User: The target is a DUF465 domain-containing protein from Pseudomonadota: MSDNQAGSLYERIESLKEEHRAIDQELSSIINNPISDDLEIQRLKKRKLFLKDNIVLLESKLLPDITA

The starting design is an 82-residue minibinder: MEEEEEEDEDEEDADEDLQWFLKVLKELAQELRALIEAIEQNPGMDDEAKRRRIRRIRRIYRILYNRYRNFFDDDQRRRRRR

Predicted starting complex, target first:
């Protein structure tokens, strides 16, 4: 049926989730250090939000259409 | 198809960090295009079913791109002018 193309998309989505987790861990490390730069924290939060918005869109709206 | 490659050249004029957002969007766009090509080449699917699935995939790509454009425009204004 459909096949390797759906698997490739699943792999891309998992890669985005891994990046999201890595940013979350980096934020936790930086926030525990009170001399951290607020600008860097804002950059990481924007990246995290961007990743999450795209992951949610793909998992909720795209994946059900292509896996049938 | 090739118009998205022309947009890549404008990335070098943007912030150092903004290229990451564009890279992620380009990766997703490449996956969606590959999926569309696989649907177009599927001999077991009729033409109307192909068009409907491709239209849905393109709509989702448009939503993704609009989110990116809003994020990029808002960040540029906040950093430079407010």
């Amino acid at each position: 049926m459909s096949d390797n193309q759906a698997g490739s998309l699943y792999e891309r989505i998992e890669s985005l989730k891994e990046e999201h987790r890595a940013i979350d861990q980096e934020l936790s490390s930086i926030i525990n250090n009170p001399i951290s730069d607020d600008l860097e924290i804002q950059r990481l939060k924007k990246r995290k939000l961007f990743l999450k918005d795209n992951i949610v869109l793909l998992e909720s709206k795209l994946l059900p259409d292509i896996t049938a | 198809m090739e118009e998205e490659e022309e947009e890549d050249e404008d990335e070098e004029d943007a912030d150092e960090d903004l290229q990451w957002f564009l890279k992620v969007l380009k990766e997703l766009a490449q996956e969606l295009r590959a999926l569309i090509e696989a649907i177009e080449q599927n001999p077991g699917m009729d033409d109307e079913a192909k068009r409907r699935r491709i239209r849905r995939i393109r709509r989702i790509y448009r939503i993704l791109y609009n989110r990116y454009r809003n994020f990029f425009d808002d960040d540029q204004r906040r950093r430079r002018r407010r």

How does it sit?

Model: All structures and outcomes here are computed predictions, and none has been measured. On the binder's first helix, Trp20, Phe21 and Val24 gather around target Phe50, while Glu31 reaches target Ser8 and Arg12. Its second helix lays Ile60, Ile63 and Leu64 against target Leu57. On its third, Asp75 pairs with target Lys46. Each trial modifies the parent, the best design so far, and substitutions carry forward only if the variant comes out ahead.

User: What does F21Y do?

Model: Binder Phe21 rests against target Lys46, Arg47 and Phe50. The variant comes out ahead in the prediction and becomes the parent. The tyrosine keeps target Phe50, which binder Arg67 now also touches. A ring with a polar tip may suit this aromatic patch bordered by charges.

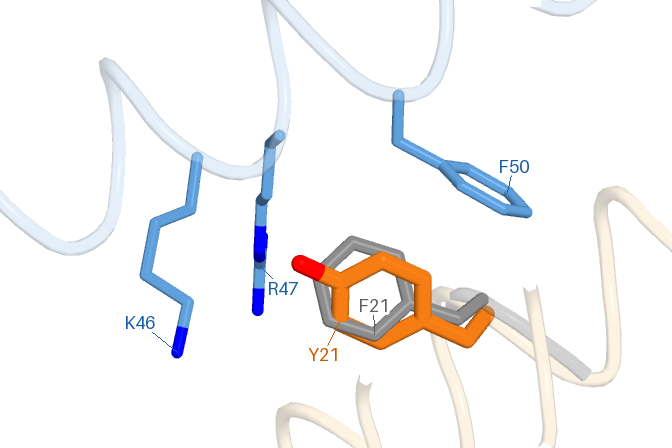
F21Y beside target Lys46, Arg47 and Phe50, with the old side chain gray, the new one orange and target residues blue. These views use one predicted model apiece and draw its polar contacts as dashes; some don't hold up in repeat predictions, and the text doesn't count them.

User: And E31I+M45R?

Model: Binder Glu31 hydrogen-bonds to target Ser8 and forms a salt bridge with Arg12; Met45, in a binder loop, has no lasting contact. This pair falls behind. The isoleucine meets target Leu9, Arg12 and Leu58, while the arginine stays unengaged. Losing the polar bonds may be the cost, though neither substitution is isolated.

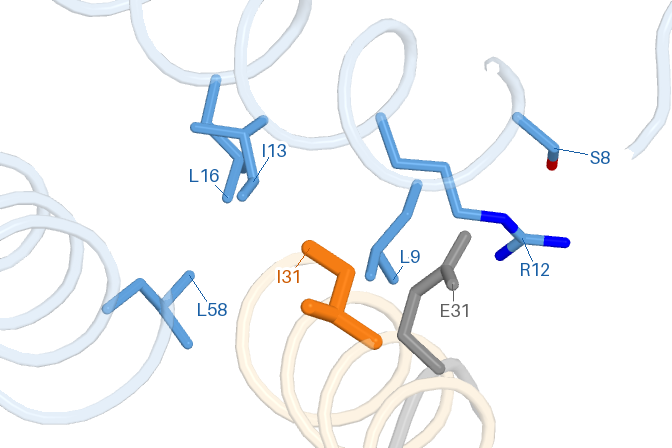
E31I near target Ser8, Leu9, Arg12 and Leu58.

User: What about D10A?

Model: Asp10, early in the binder's first helix, has no regular target partner. The prediction is about level with the parent. Alanine finds no partner either, suggesting this charge matters little here.

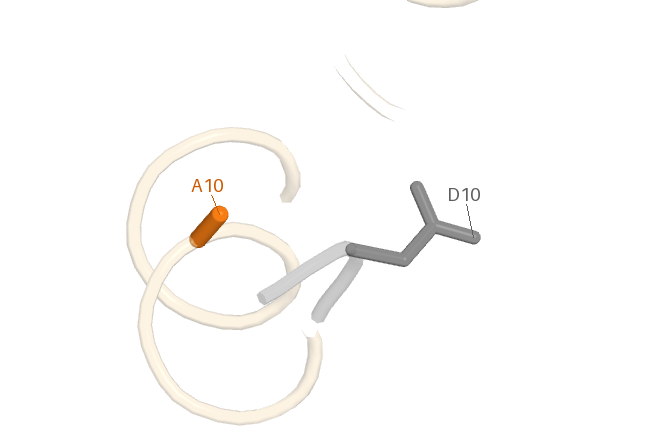
D10A, with the old binder laid onto the new pose and no target residue close enough to draw.

User: How does A38F+F71R fare?

Model: The binder's first-helix Ala38 touches target Gln5, and its second-helix Phe71 lies against target Lys46 and Phe50. The variant comes out far behind, with no reliable placement. Crowding at position 38 could be responsible, as could trading a ring for a positive charge beside target Lys46.

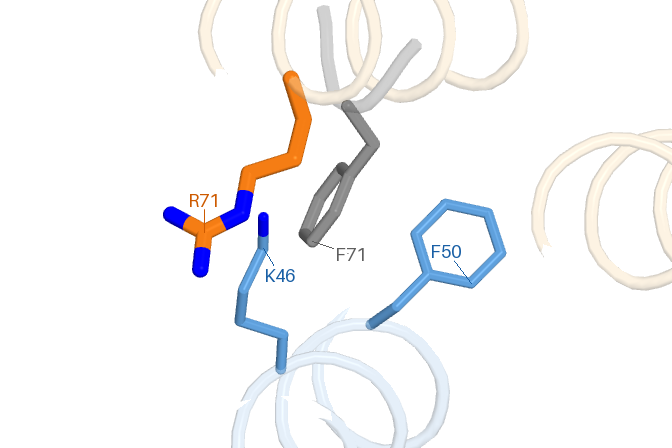
F71R laid onto the parent's pose, beside target Lys46 and Phe50.

User: What happens with W20L+F71Y?

Model: Binder Trp20 hydrogen-bonds to target Glu19 and nestles against Arg47, Phe50 and Leu51; binder Phe71 meets target Lys46 and Phe50. The prediction puts this far behind and leaves the pose uncertain. Leucine lacks tryptophan's broad ring and hydrogen-bond donor, a plausible cause, although the tyrosine may contribute.

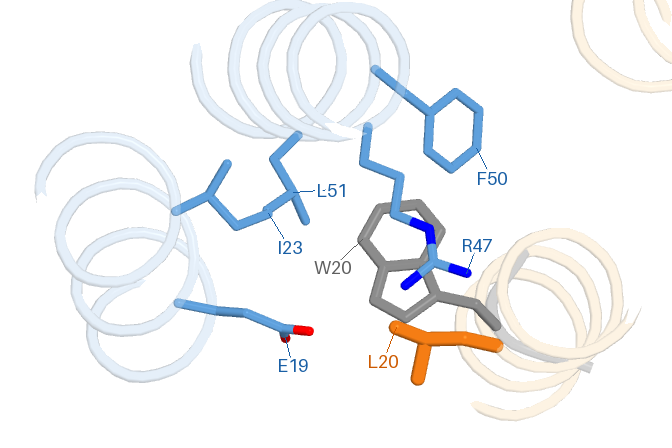
W20L laid onto the parent's pose, near target Glu19, Arg47, Phe50 and Leu51.

User: And D13A+L64I?

Model: The binder's first-helix Asp13 forms a salt bridge with target Arg43, and its Leu64 touches target Asn54 and Leu57. This pair comes out ahead, so both carry forward. Isoleucine keeps the same neighbours, and alanine only grazes target Arg43. Binder Asp10 replaces Asp17 in pairing with that arginine, and binder Asp75 pairs with target Lys46. Rearranged charges or a better fit of the branched side chain could explain the gain.

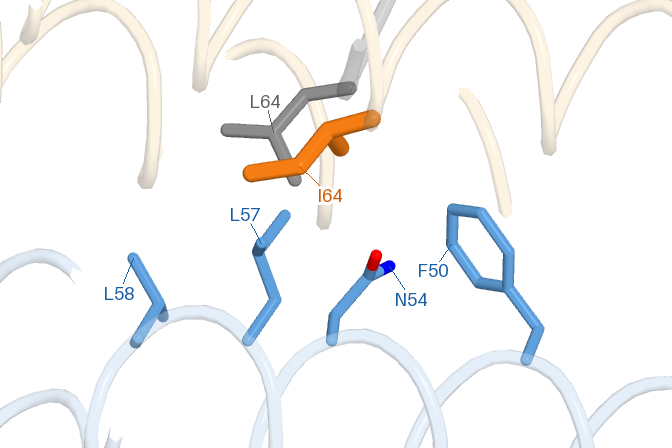
L64I among target Phe50, Asn54, Leu57 and Leu58.

User: What of A38F+Y68K?

Model: Binder Ala38 meets target Gln5, and Tyr68, on the binder's second helix, leans on target Phe50. The variant lands far behind. Its pose is different, with the phenylalanine brushing target Asp37 and the lysine unengaged. Both trials containing A38F fare badly, but each also removes a ring from target Phe50, so the cause stays open.

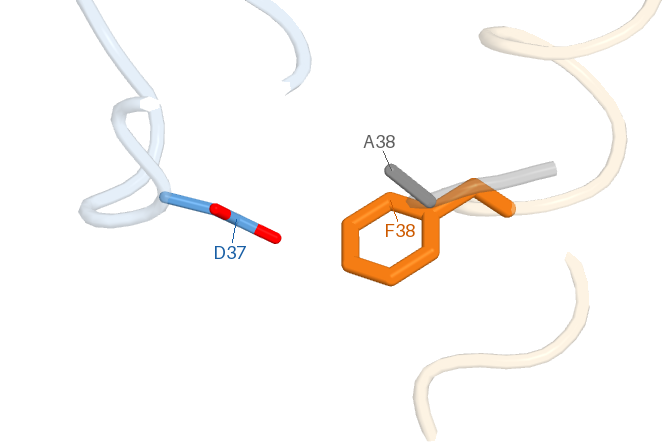
A38F near target Asp37, with the old binder laid onto the new pose.

User: How about V24I+E31I?

Model: Binder Val24 touches target Phe50; binder Glu31 hydrogen-bonds to target Ser8 and the Leu9 backbone, and touches Arg12. The result is roughly a tie. Binder Ile24 adds target Leu51, and binder Ile31 meets target Leu9, Arg12, Ile13 and Leu58. Extra nonpolar contact may offset the lost hydrogen bonds.

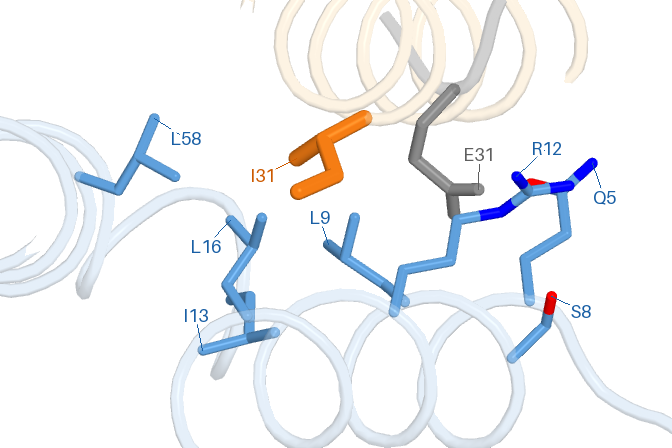
E31I beside target Ser8, Leu9, Arg12, Ile13 and Leu58.

User: What does I60V+R78Q do?

Model: Binder Ile60 sits against target Leu57, Lys61 and Leu62, while the binder's third-helix Arg78 has no stable partner. The prediction hardly moves. Valine keeps the same neighbours, so a smaller branched residue seems tolerated. The glutamine skims target Lys46, which loses its salt bridge to binder Asp75.

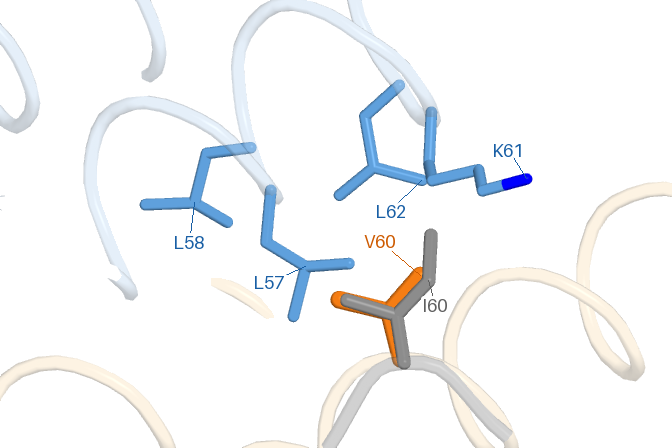
I60V against target Leu57, Leu58, Lys61 and Leu62.

User: And A34T+R79M?

Model: The binder's first-helix Ala34 grazes target Gln5, and its third-helix Arg79 lies near the like-charged target Arg43. This comes out about even. Threonine makes no lasting contact and methionine just brushes that arginine, suggesting the repulsion costs little.

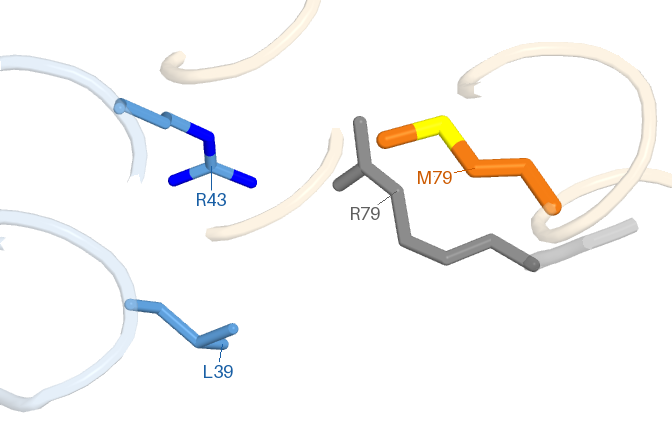
R79M near target Leu39 and Arg43.

User: How does W20N+R56K fare?

Model: Binder Trp20 contacts target Glu19, Arg47, Phe50 and Leu51; the binder's second-helix Arg56 hydrogen-bonds to the backbone of target Lys61. The variant trails far behind and cannot be placed with confidence. Both replacements of the tryptophan end this way, hinting that its large ring is an anchor, though each has a companion substitution.

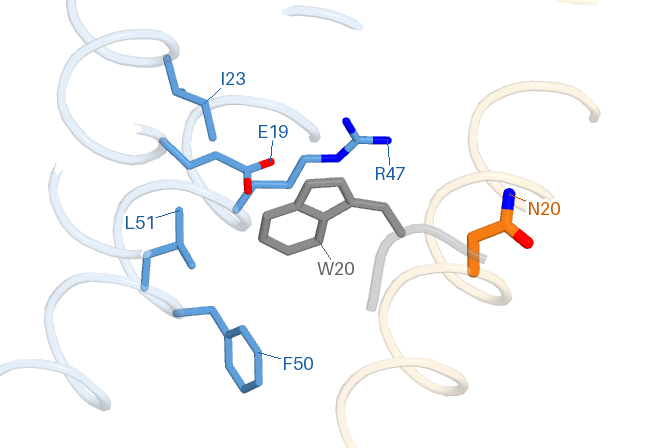
W20N laid onto the parent's pose, near target Glu19, Arg47, Phe50 and Leu51.

User: What about D75T?

Model: Binder Asp75 forms a salt bridge with target Lys46. This substitution alone comes out far behind in the prediction, with no dependable pose. The negative charge probably matters, yet the bridge vanishes harmlessly with I60V+R78Q, so that contact may not be the whole explanation.

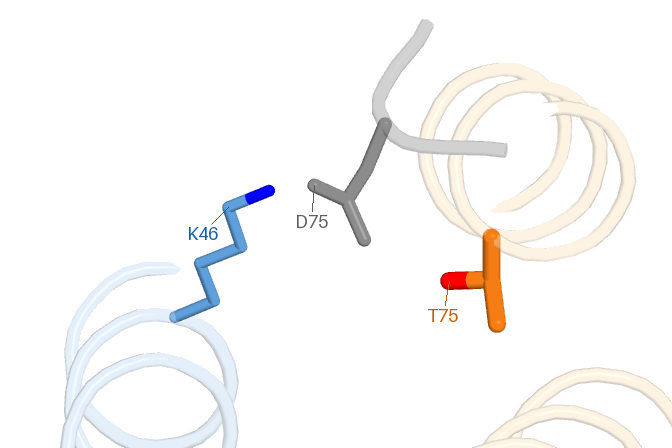
D75T laid onto the parent's pose, beside target Lys46.

User: And Y65R?

Model: Tyr65, on the binder's second helix, has no sustained target contact. The variant drops far behind. Arginine makes none either, but the pose shifts. Direct contacts do not explain this; the tyrosine may support the binder's own fold.

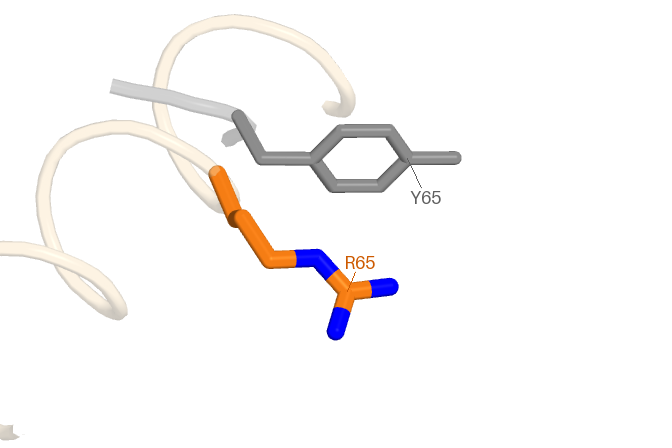
Y65R, with no target residue close enough to draw.

User: What happens with R56N+R78Q?

Model: Binder Arg56 hydrogen-bonds to the backbone of target Lys61, and binder Arg78 is unengaged. The prediction places this pair ahead, making it the parent. Asparagine keeps the backbone bond and adds one to target Asp65, while glutamine finds no partner. The added bond is a plausible reason, though the trial does not separate the substitutions.

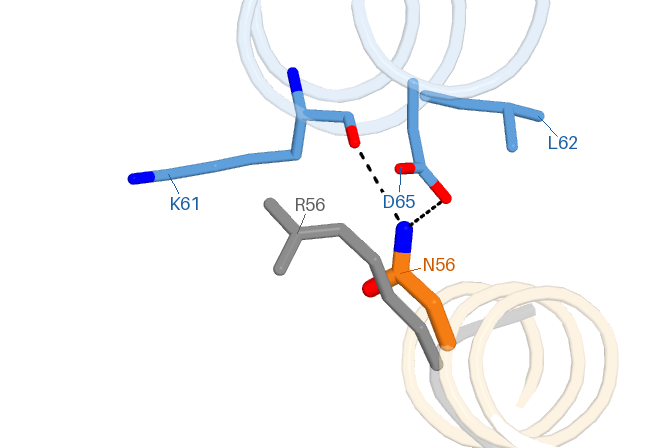
R56N beside target Lys61, Leu62 and Asp65.

User: What does N56L do?

Model: Binder Asn56 hydrogen-bonds to target Asp65 and the Lys61 backbone. Leucine comes out behind. It touches target Asp65 but can form neither bond, which suggests this spot favors a polar side chain.

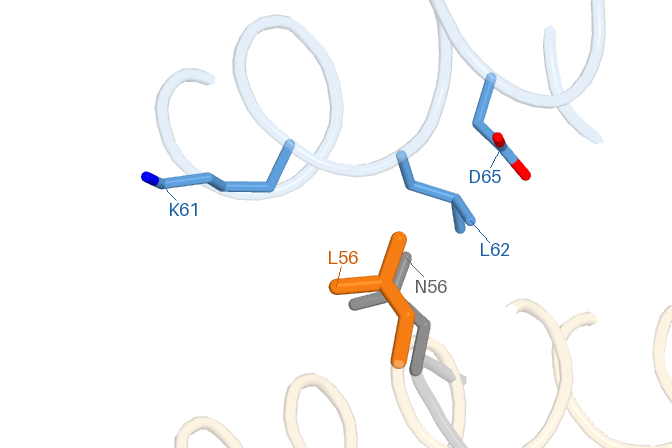
N56L beside target Lys61, Leu62 and Asp65.

User: How about Q41A?

Model: Gln41, late in the binder's first helix, holds no target residue. Variant and parent are about level. Alanine is likewise unengaged, so this side chain probably adds little to the interface.

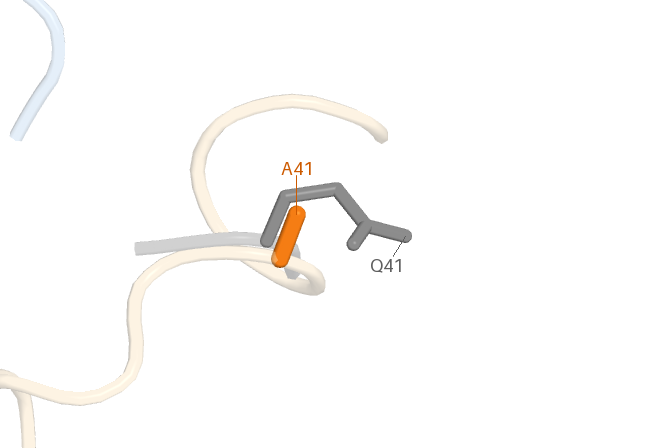
Q41A, with no target residue near enough to show.

User: And E31I+I63T?

Model: Binder Glu31 hydrogen-bonds to target Ser8 and the Leu9 backbone; binder Ile63 rests on target Leu57. The pair comes out far behind. The new isoleucine touches target Leu9 and Arg12 without those bonds, and binder Glu27 loses its salt bridge to target Arg12. Threonine still meets target Leu57, but its hydroxyl may suit that nonpolar surface poorly.

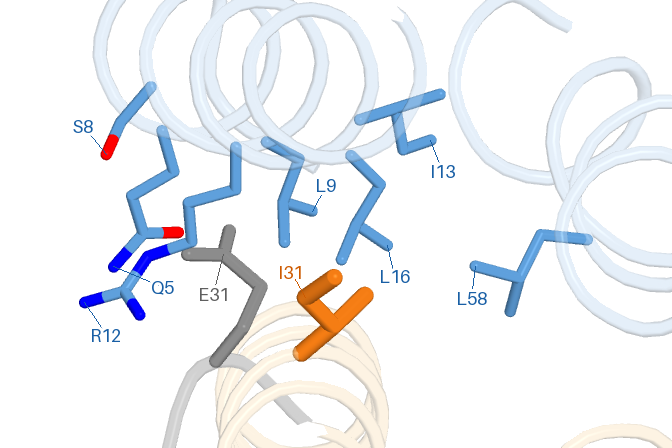
E31I near target Ser8, Leu9 and Arg12.

User: What of D10A+E31I?

Model: Binder Asp10 now grazes target Arg43, and binder Glu31 contacts target Ser8, Leu9 and Arg12. This falls behind in the prediction. Alanine is unengaged, while isoleucine meets target Arg12, Leu16 and Leu58. Since D10A alone is neutral on an earlier parent, losing the glutamate's hydrogen bonds is the likelier cause.

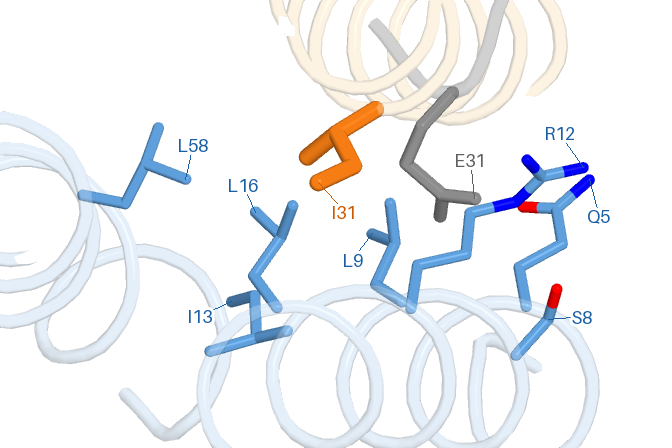
E31I among target Ser8, Arg12, Leu16 and Leu58.

User: How does E31I+R67L fare?

Model: Binder Glu31 has those same partners. The binder's second-helix Arg67 lies along target Phe50 and Asp53, hydrogen-bonding to target Asn54 and the Asp53 backbone. The prediction has this far behind. Isoleucine meets target Leu9, Arg12, Ile13 and Leu58, but leucine holds no contact. Losing the arginine's reach and hydrogen bonds probably adds to any cost of E31I.

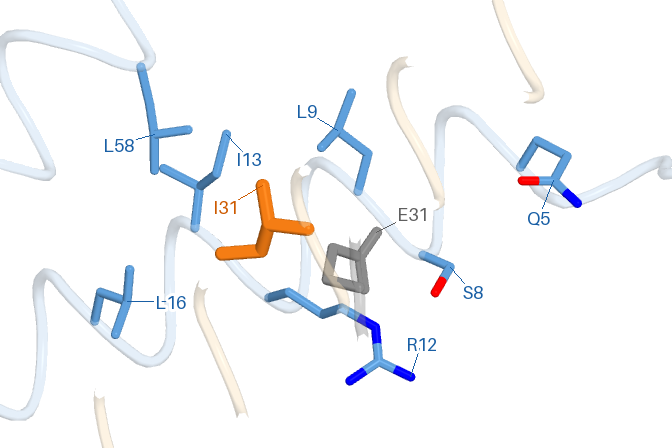
E31I beside target Leu9, Arg12, Ile13 and Leu58.

User: Which design is best overall?

Model: The one carrying D13A+F21Y+R56N+L64I+R78Q: MEEEEEEDEDEEAADEDLQWYLKVLKELAQELRALIEAIEQNPGMDDEAKRRRIRNIRRIYRIIYNRYRNFFDDDQRQRRRR

It comes out far ahead of the starting design, with a confidently predicted interface.

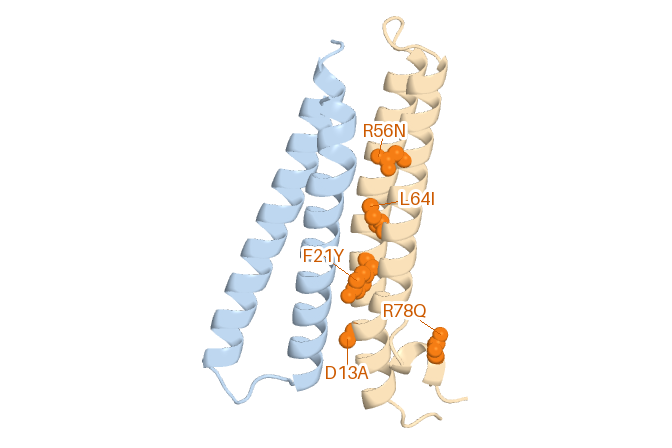
The whole final complex, with the target pale blue, the binder pale orange and side chains that differ from the start as orange spheres.

User: What does this target want from a binder?

Model: The predictions favor aromatic rings around target Phe50, supplied by binder Trp20, Tyr21, Tyr68 and Phe71, though only the preference for Tyr21 is isolated. Along target Leu57 they favor branched nonpolar side chains at binder positions 60, 63 and 64, with valine apparently acceptable at 60.

Around these patches, they favor polar partners: binder Glu31 for target Ser8 and the Leu9 backbone, binder Asn56 for target Asp65 and the Lys61 backbone, binder Arg67 for target Asp53 and Asn54, and binder Asp75 near target Lys46.

They argue against replacing those polar groups with nonpolar ones, which at best breaks even, and against removing the charge at binder position 75. Paired trials also caution against stripping rings from around target Phe50, or giving the binder bulk at 38 or a hydroxyl at 63. A lack of contact does not make a position free to change: binder Asp10 and Gln41 tolerate alanine, but arginine in place of Tyr65 comes out far behind in the prediction.